The target is a stress-response A/B barrel domain-containing protein from Myxococcia.

Target sequence: MIERIVLFKLKEEHCNDAARAEFAERTRNDLGALKGVRSVSVGVPADEASEASWDISIVVRFDSMDDVRRYISDPEHRAYVDGYAAPRIEVRKAWNFEV

Starting nanobody, numbered sequentially along the chain: QVQLVETGGGLVQPGGSLRLSCAASGFRFDFAIMGWARQVPGKGLEWVSYIYDEGLTEYQDSVKGRFTISRDNAKSTVYLQMNSLKPEDTAVYYCATIRYSVRRGGLTDSWGQGTQVTVSS

This is the structural model for those sequences.
Amino acid sequence: MIERIVLFKLKEEHCNDAARAEFAERTRNDLGALKGVRSVSVGVPADEASEASWDISIVVRFDSMDDVRRYISDPEHRAYVDGYAAPRIEVRKAWNFEV
Amino acid sequence: QVQLVETGGGLVQPGGSLRLSCAASGFRFDFAIMGWARQVPGKGLEWVSYIYDEGLTEYQDSVKGRFTISRDNAKSTVYLQMNSLKPEDTAVYYCATIRYSVRRGGLTDSWGQGTQVTVSS
């Protein structure tokens, strides 16, 4: 099983409670429907110290790295990344872990 | 708007090496999937390698272990290190990017003008 962890720092104009909540809801909906995704969890900062660091957390689970590779190139995933997420993101970090 | 400029092609003997570079501009490079494709004489275009925005790579079976794709996001540049070159690798090599276009409602690709690689004794 693979756990993929993604953190986003949003562009300054999106660093507010309403924008983070909208971003998180859109992300849950778009990623949760994708093939090969076993589960998705999307978070927003729980306190002010966390707001200063990262704006969005994403945890996605897959059966294998082959599923991760198919997910990354899936046209619907690219639609989310290129069409929605990338225009709103300042920094992205992502990792894949065996669990 | 999107520009992709390949360099580093040339004539090389079998077993030799070349490094291709592709300078990119006009789009968010750090979020882009970048790749190399080639036009083999007498055949259609075929993909060679992709590098995803977070660094995962894919290779055509015929080049695995010989070719290495890499990227430098600070320079907006993707590379293809080609080792153990064979006559069958002779082609025009194109840098490419694949992006989702909101206007078209689907995936679109952009290509450079290509660089010639010739492997011959």

Every structure and binding outcome here is computed rather than measured.

The first design combines the binder swaps p.Phe31Asp, p.Tyr52Leu and p.Glu54Trp. Phe31 rests against target Val81, Ala86, Ile89 and Arg92, Tyr52 meets target Ile72 and Ser73, and Glu54 grazes target Arg4 and Ile72. The variant is predicted to bind less strongly than its parent, the best design so far. It cannot be placed reliably, perhaps because aspartate suits a largely nonpolar patch poorly.

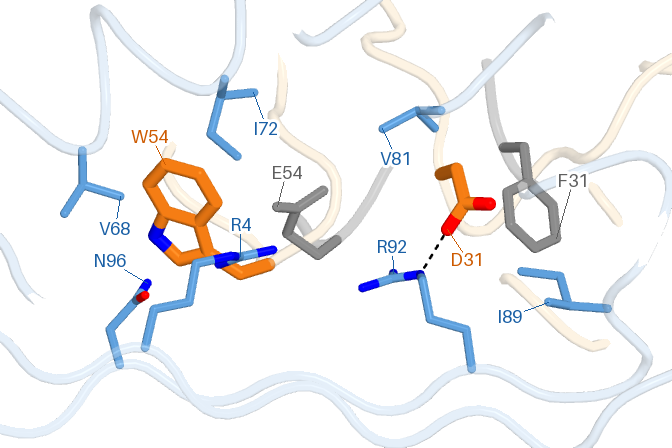
Swaps p.Phe31Asp and p.Glu54Trp near target Ile72, Val81 and Arg92, with old side chains gray, new ones orange and target residues blue. These views use one predicted model apiece and draw its polar contacts as dashes; the text goes by what most predictions agree on, which may be fewer bonds.

Next come p.Arg28Gly, p.Ile98Tyr and p.Leu107Val. Arg28 hydrogen-bonds to the target backbone at Ala86 and Ile89, near target Lys11. Leu107 touches target Pro75 and Arg78, while Ile98 has no steady partner. The predicted effect is neutral. None of the new residues holds a contact, and binder Leu56 leaves target Met65. Relief of repulsion from Lys11 may offset these losses. The parent stays.

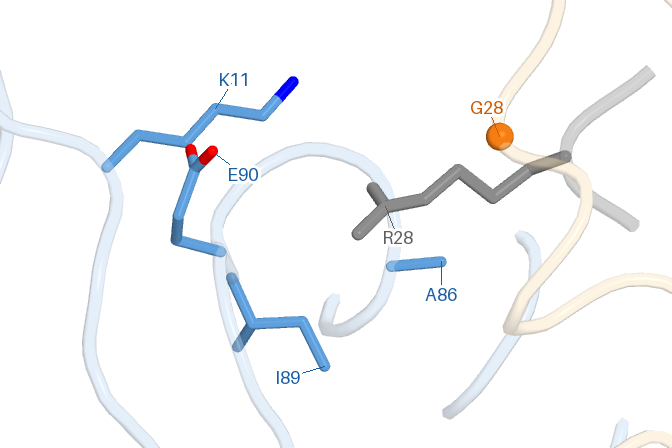
Swap p.Arg28Gly beside target Lys11, Ala86 and Ile89.

With p.Arg28Glu, p.Asp53Ile and p.Leu107Phe, the same Arg28 and Leu107 contacts are in play, along with Asp53's salt bridges to target Arg78 and Arg92. The complex is expected to form far less readily. No dependable pose emerges, but removing a negative charge from between two arginines is a plausible cause.

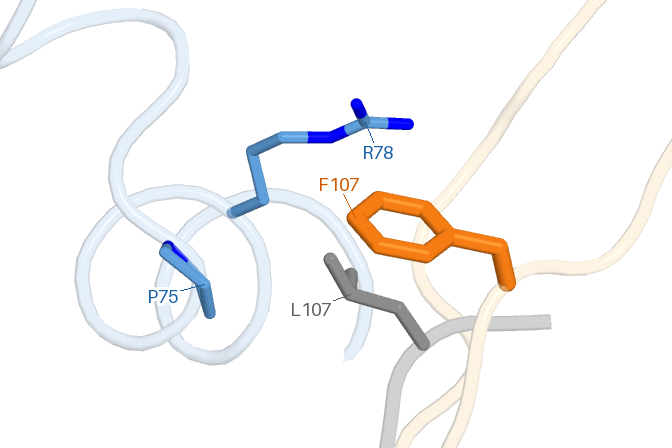
Swap p.Leu107Phe beside target Pro75 and Arg78.

The pair p.Phe31Leu and p.Gly55Asp replaces the ring lying on target Val81, Ala86, Ile89 and Arg92, and a glycine without lasting contacts. It appears to boost predicted binding greatly. Leu31 keeps these partners except Val81, and Asp55 finds none. Binder Asp53 trades target Arg78 for Arg4, binder Ile33 and Leu56 gain target Ile72 and Arg69 respectively, and binder Arg28 no longer sits by target Lys11. The smaller leucine may let the loops settle, or the added acid may suit this arginine-rich surface. Both swaps carry forward.

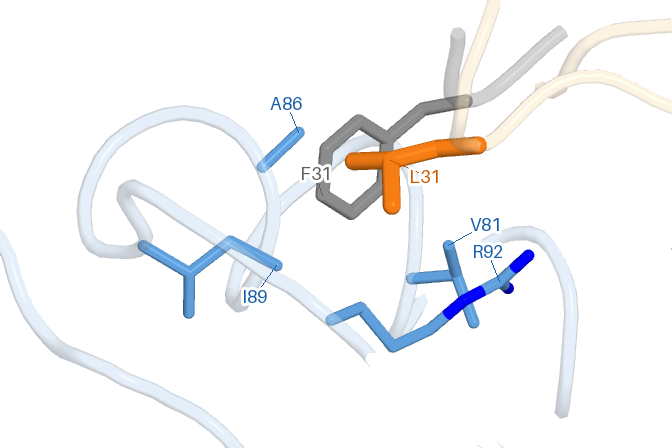
Swap p.Phe31Leu among target Val81, Ala86, Ile89 and Arg92.

In the new parent, p.Leu31Ala and p.Tyr52Arg alter the leucine on target Ala86, Ile89 and Arg92 and the tyrosine on target Arg69 and Ile72. They appear highly detrimental to modelled binding. The binder's position is uncertain, though its new arginine could be repelled by the target's own.

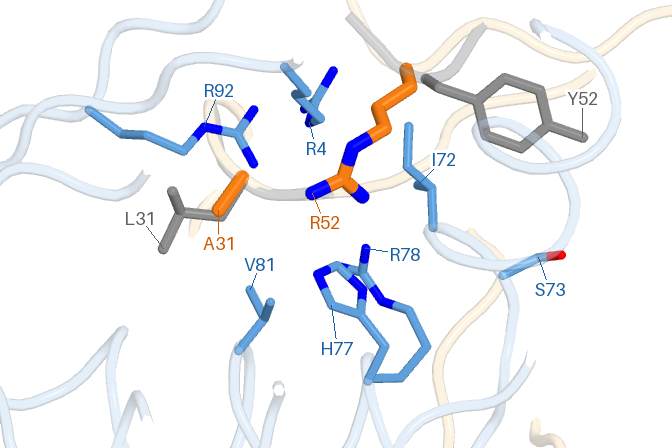
Swaps p.Leu31Ala and p.Tyr52Arg laid onto the parent's pose, near target Ile72, Arg78 and Arg92.

The swaps p.Asp53Gly and p.Leu56Tyr replace an acid bridging target Arg4 and Arg92 and a leucine against target Met65 and Arg69. The interface is predicted to become much weaker. Without a reliable pose, lost charge pairing and crowding by tyrosine both remain possible reasons.

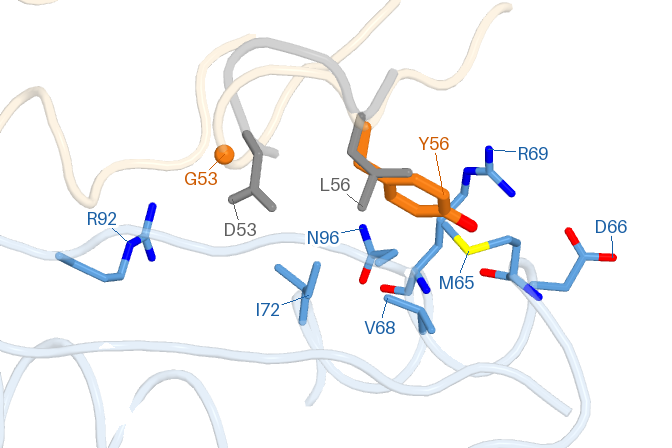
Swaps p.Asp53Gly and p.Leu56Tyr laid onto the parent's pose, near target Met65, Arg69 and Arg92.

Another design pairs p.Ile33Glu with p.Asp53Trp. Ile33 lies against target Ile72, Ser73 and Arg78, while Asp53 bridges target Arg4 and Arg92. The variant is computed to bind far less strongly than the parent. Glu33 forms a salt bridge with Arg78 and Trp53 leans on Arg92, but these apparently cannot replace the original packing and charge pairs.

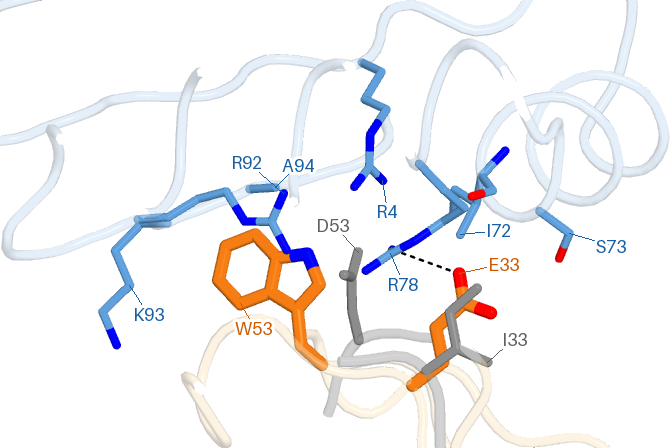
Swaps p.Ile33Glu and p.Asp53Trp with target Arg4, Ile72, Arg78 and Arg92.

Now consider p.Leu56Pro, p.Tyr100Ala and p.Val102Asp. Leu56 contacts target Met65 and Arg69, Tyr100 covers target Arg78, Ala79 and Asp82, and Val102 brushes target Gly83. The predicted effect is strongly unfavorable. No trustworthy pose results. Alanine would give up a broad aromatic surface, and proline might distort its loop.

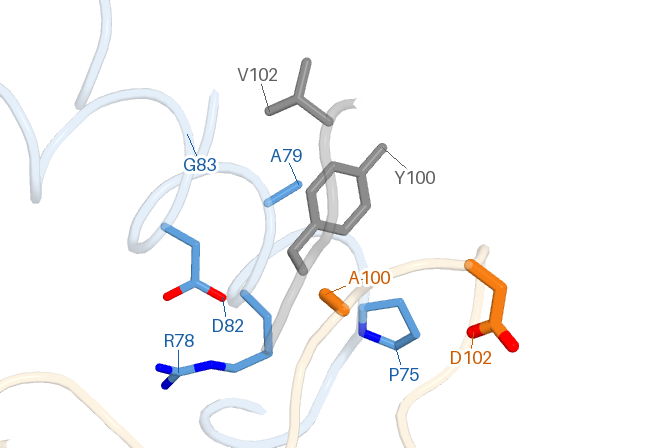
Swaps p.Tyr100Ala and p.Val102Asp by target Arg78, Ala79, Asp82 and Gly83.

The swaps p.Glu58Tyr and p.Tyr100Arg change a glutamate just reaching target Arg69 and the ring over target Arg78, Ala79 and Asp82. The complex is expected to form much less readily. Its geometry is unresolved, but losing an acid and adding a base probably suits these arginines poorly.

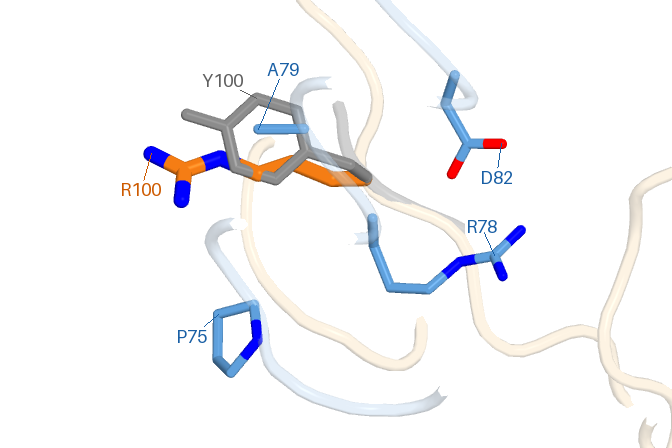
Swap p.Tyr100Arg near target Arg78, Ala79 and Asp82.

In CDR3, the third binding loop, p.Ile98Ser, p.Gly106Arg and p.Thr108Ile replace residues with no persistent target contact. They appear beneficial to predicted binding. The new residues make no such contact either, so the contacts leave the gain unexplained. This design becomes the parent.

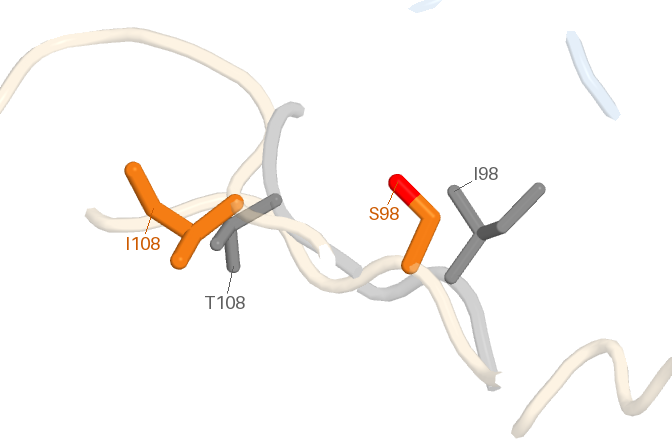
Swaps p.Ile98Ser and p.Thr108Ile, with no target residue near enough to draw.

Next, p.Leu31Gly removes the side chain on target Val81, Ala86, Ile89 and Arg92, and p.Arg99Ile replaces one grazing target Asp82. The modelled interface becomes neither clearly stronger nor weaker. Gly31 keeps the backbone hydrogen bond to target Arg78, Ile99 settles on Asp82, and binder Arg28 now lies against Ala86 and Ile89, possibly standing in for the leucine. The parent is retained.

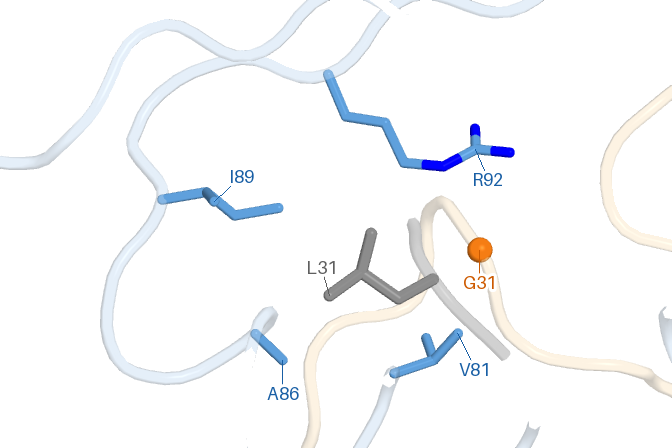
Swap p.Leu31Gly among target Val81, Ala86, Ile89 and Arg92.

The pair p.Tyr52Phe and p.Leu107His alters the tyrosine on target Arg69 and Ile72 and the leucine on target Pro75 and Arg78. This variant is predicted to bind far less strongly. Phe52 meets target Ile72 and Ser73 but loses Arg69, and His107 holds no contact. Since Val107 also lost its contacts in a neutral design, the missing hydroxyl may matter more, although histidine could carry its own cost.

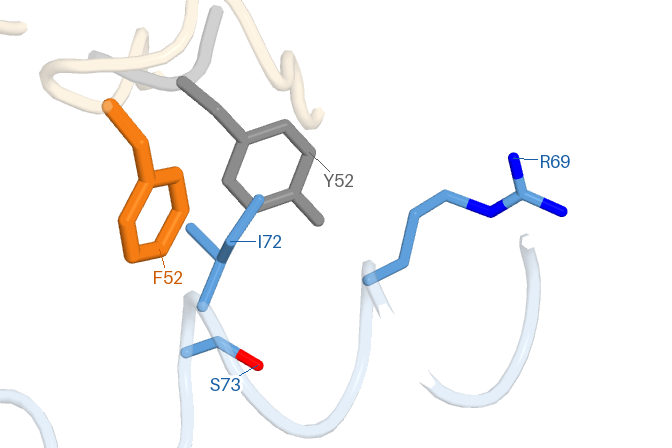
Swap p.Tyr52Phe beside target Arg69, Ile72 and Ser73.

The following design makes p.Ile33Tyr, p.Thr57Pro and p.Ser98Ile. Ile33 touches target Ile72, Ser73 and Arg78, Thr57's backbone hydrogen-bonds to target Arg69, and Ser98 has no regular partner. The computed effect is very unfavorable, and the binder finds no convincing placement. Tyrosine may be too bulky here, and proline may reshape the backbone.

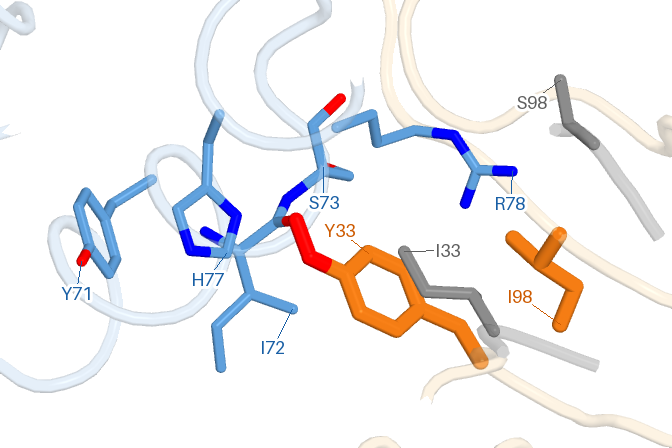
Swaps p.Ile33Tyr and p.Ser98Ile with target Ile72, Ser73 and Arg78.

The swaps p.Glu58Trp and p.Val102Asn replace residues that only skim target Arg69 and Gly83, respectively. The complex is predicted to form far less readily. Trp58 has no stable contact and Asn102 still skims Gly83, but the pose shifts, separating binder Leu31 and Ile33 from target Val81 and Ile72. Changes at the rim thus seem able to disturb central packing.

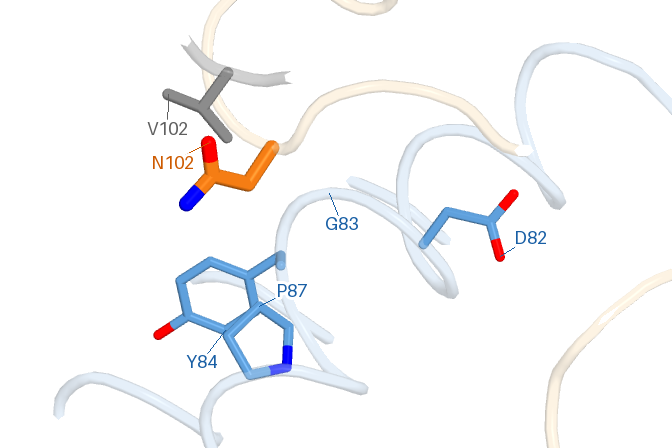
Swap p.Val102Asn near target Asp82 and Gly83, with the parent laid onto the new pose.

Together, p.Tyr52Phe, p.Asp53Asn and p.Tyr100Phe remove the hydroxyls from the rings on target Ile72 and Ala79, and the charge paired with target Arg4 and Arg92. They appear to compromise predicted binding severely. There is no reliable pose, but because the shapes change little, polar chemistry is the likely issue.

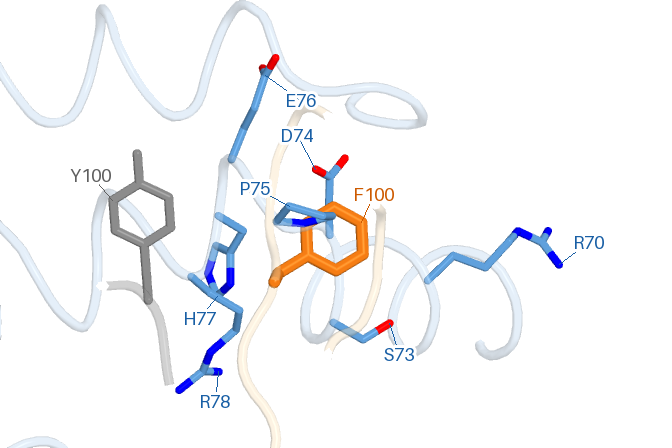
Swap p.Tyr100Phe laid onto the parent's pose, near target Pro75 and Arg78.

Then p.Ile33Val shortens the side chain on target Ile72, Ser73 and Arg78, while p.Glu54Arg reverses a charge lightly touching target Arg92 and Ala94. The pair appears highly detrimental to computed binding. The pose is uncertain, and either looser packing or repulsion from Arg92 could contribute.

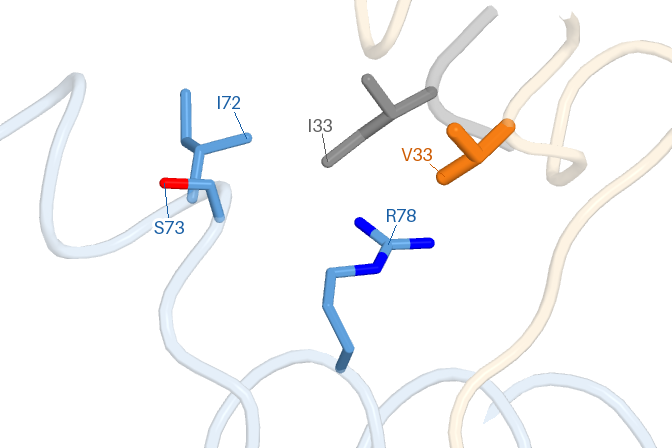
Swap p.Ile33Val beside target Ile72, Ser73 and Arg78.

The swaps p.Arg103Glu and p.Asp109Pro change CDR3 residues that lack steady target partners. The interface is predicted to become stronger. Neither replacement engages the target, so an effect on loop shape or overall charge is only a conjecture. Both swaps carry forward.

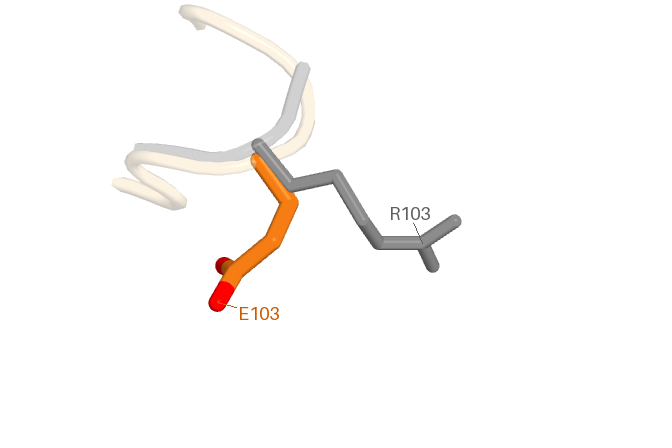
Swap p.Arg103Glu, with no target residue near enough to draw.

Another design combines p.Leu31Thr, p.Tyr52Arg and p.Arg99Tyr. Leu31 occupies the patch around target Ile89, Tyr52 rests on target Arg69 and Ile72, and Arg99 brushes target Asp82. The variant is expected to bind far less strongly than the parent. Thr31 packs only against target Val81, Tyr99 leans on Asp82, and Arg52 hydrogen-bonds to target Ser73. Binder positions 52, 56 and 57 all lose Arg69, which suggests repulsion by the new arginine.

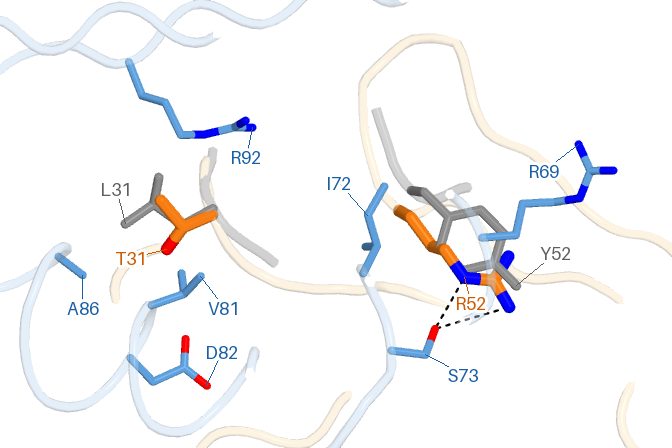
Swaps p.Leu31Thr and p.Tyr52Arg with target Arg69, Ser73, Val81 and Arg92.

The best design overall carries p.Phe31Leu, p.Gly55Asp, p.Ile98Ser, p.Arg103Glu, p.Gly106Arg, p.Thr108Ile and p.Asp109Pro. Its interface is confidently modelled, and its predicted binding is far better than at the start.

Final sequence: QVQLVETGGGLVQPGGSLRLSCAASGFRFDLAIMGWARQVPGKGLEWVSYIYDEDLTEYQDSVKGRFTISRDNAKSTVYLQMNSLKPEDTAVYYCATSRYSVERGRLIPSWGQGTQVTVSS

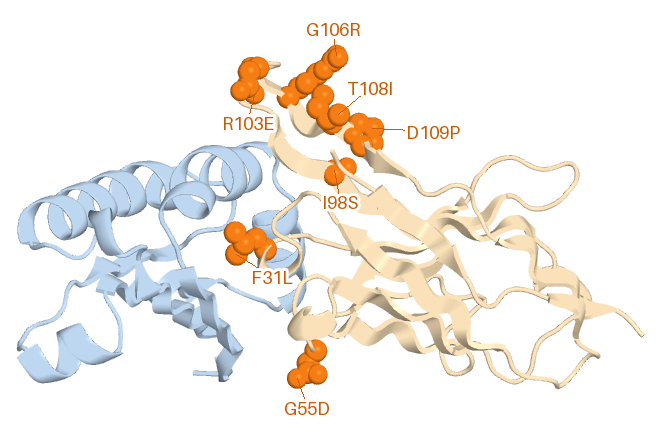
The final complex, with the target pale blue, the binder pale orange and side chains that differ from the start as orange spheres.

The predictions favor a binder that complements this target's arginines and covers the nonpolar surface between them. Binder position 53 suits an aspartate, pairing with target Arg4 and Arg92. Isoleucine at 33 and tyrosine at 52 fit around target Ile72, leucine at 56 covers target Met65 and Arg69, and tyrosine at 100 spans target Arg78, Ala79 and Asp82. Leucine at 31 suits the patch around target Ile89, though glycine is tolerated alongside p.Arg99Ile.

The predictions argue against removing the binder's charge at 53, placing arginine at 52, 54 or 100, or putting large rings at 58. Even conservative swaps at 33, 52, 53 and 100 occur only in much poorer designs, whereas CDR3 positions outside the contact surface leave room for gains. Because every design changes several residues together, each of these preferences remains an inference.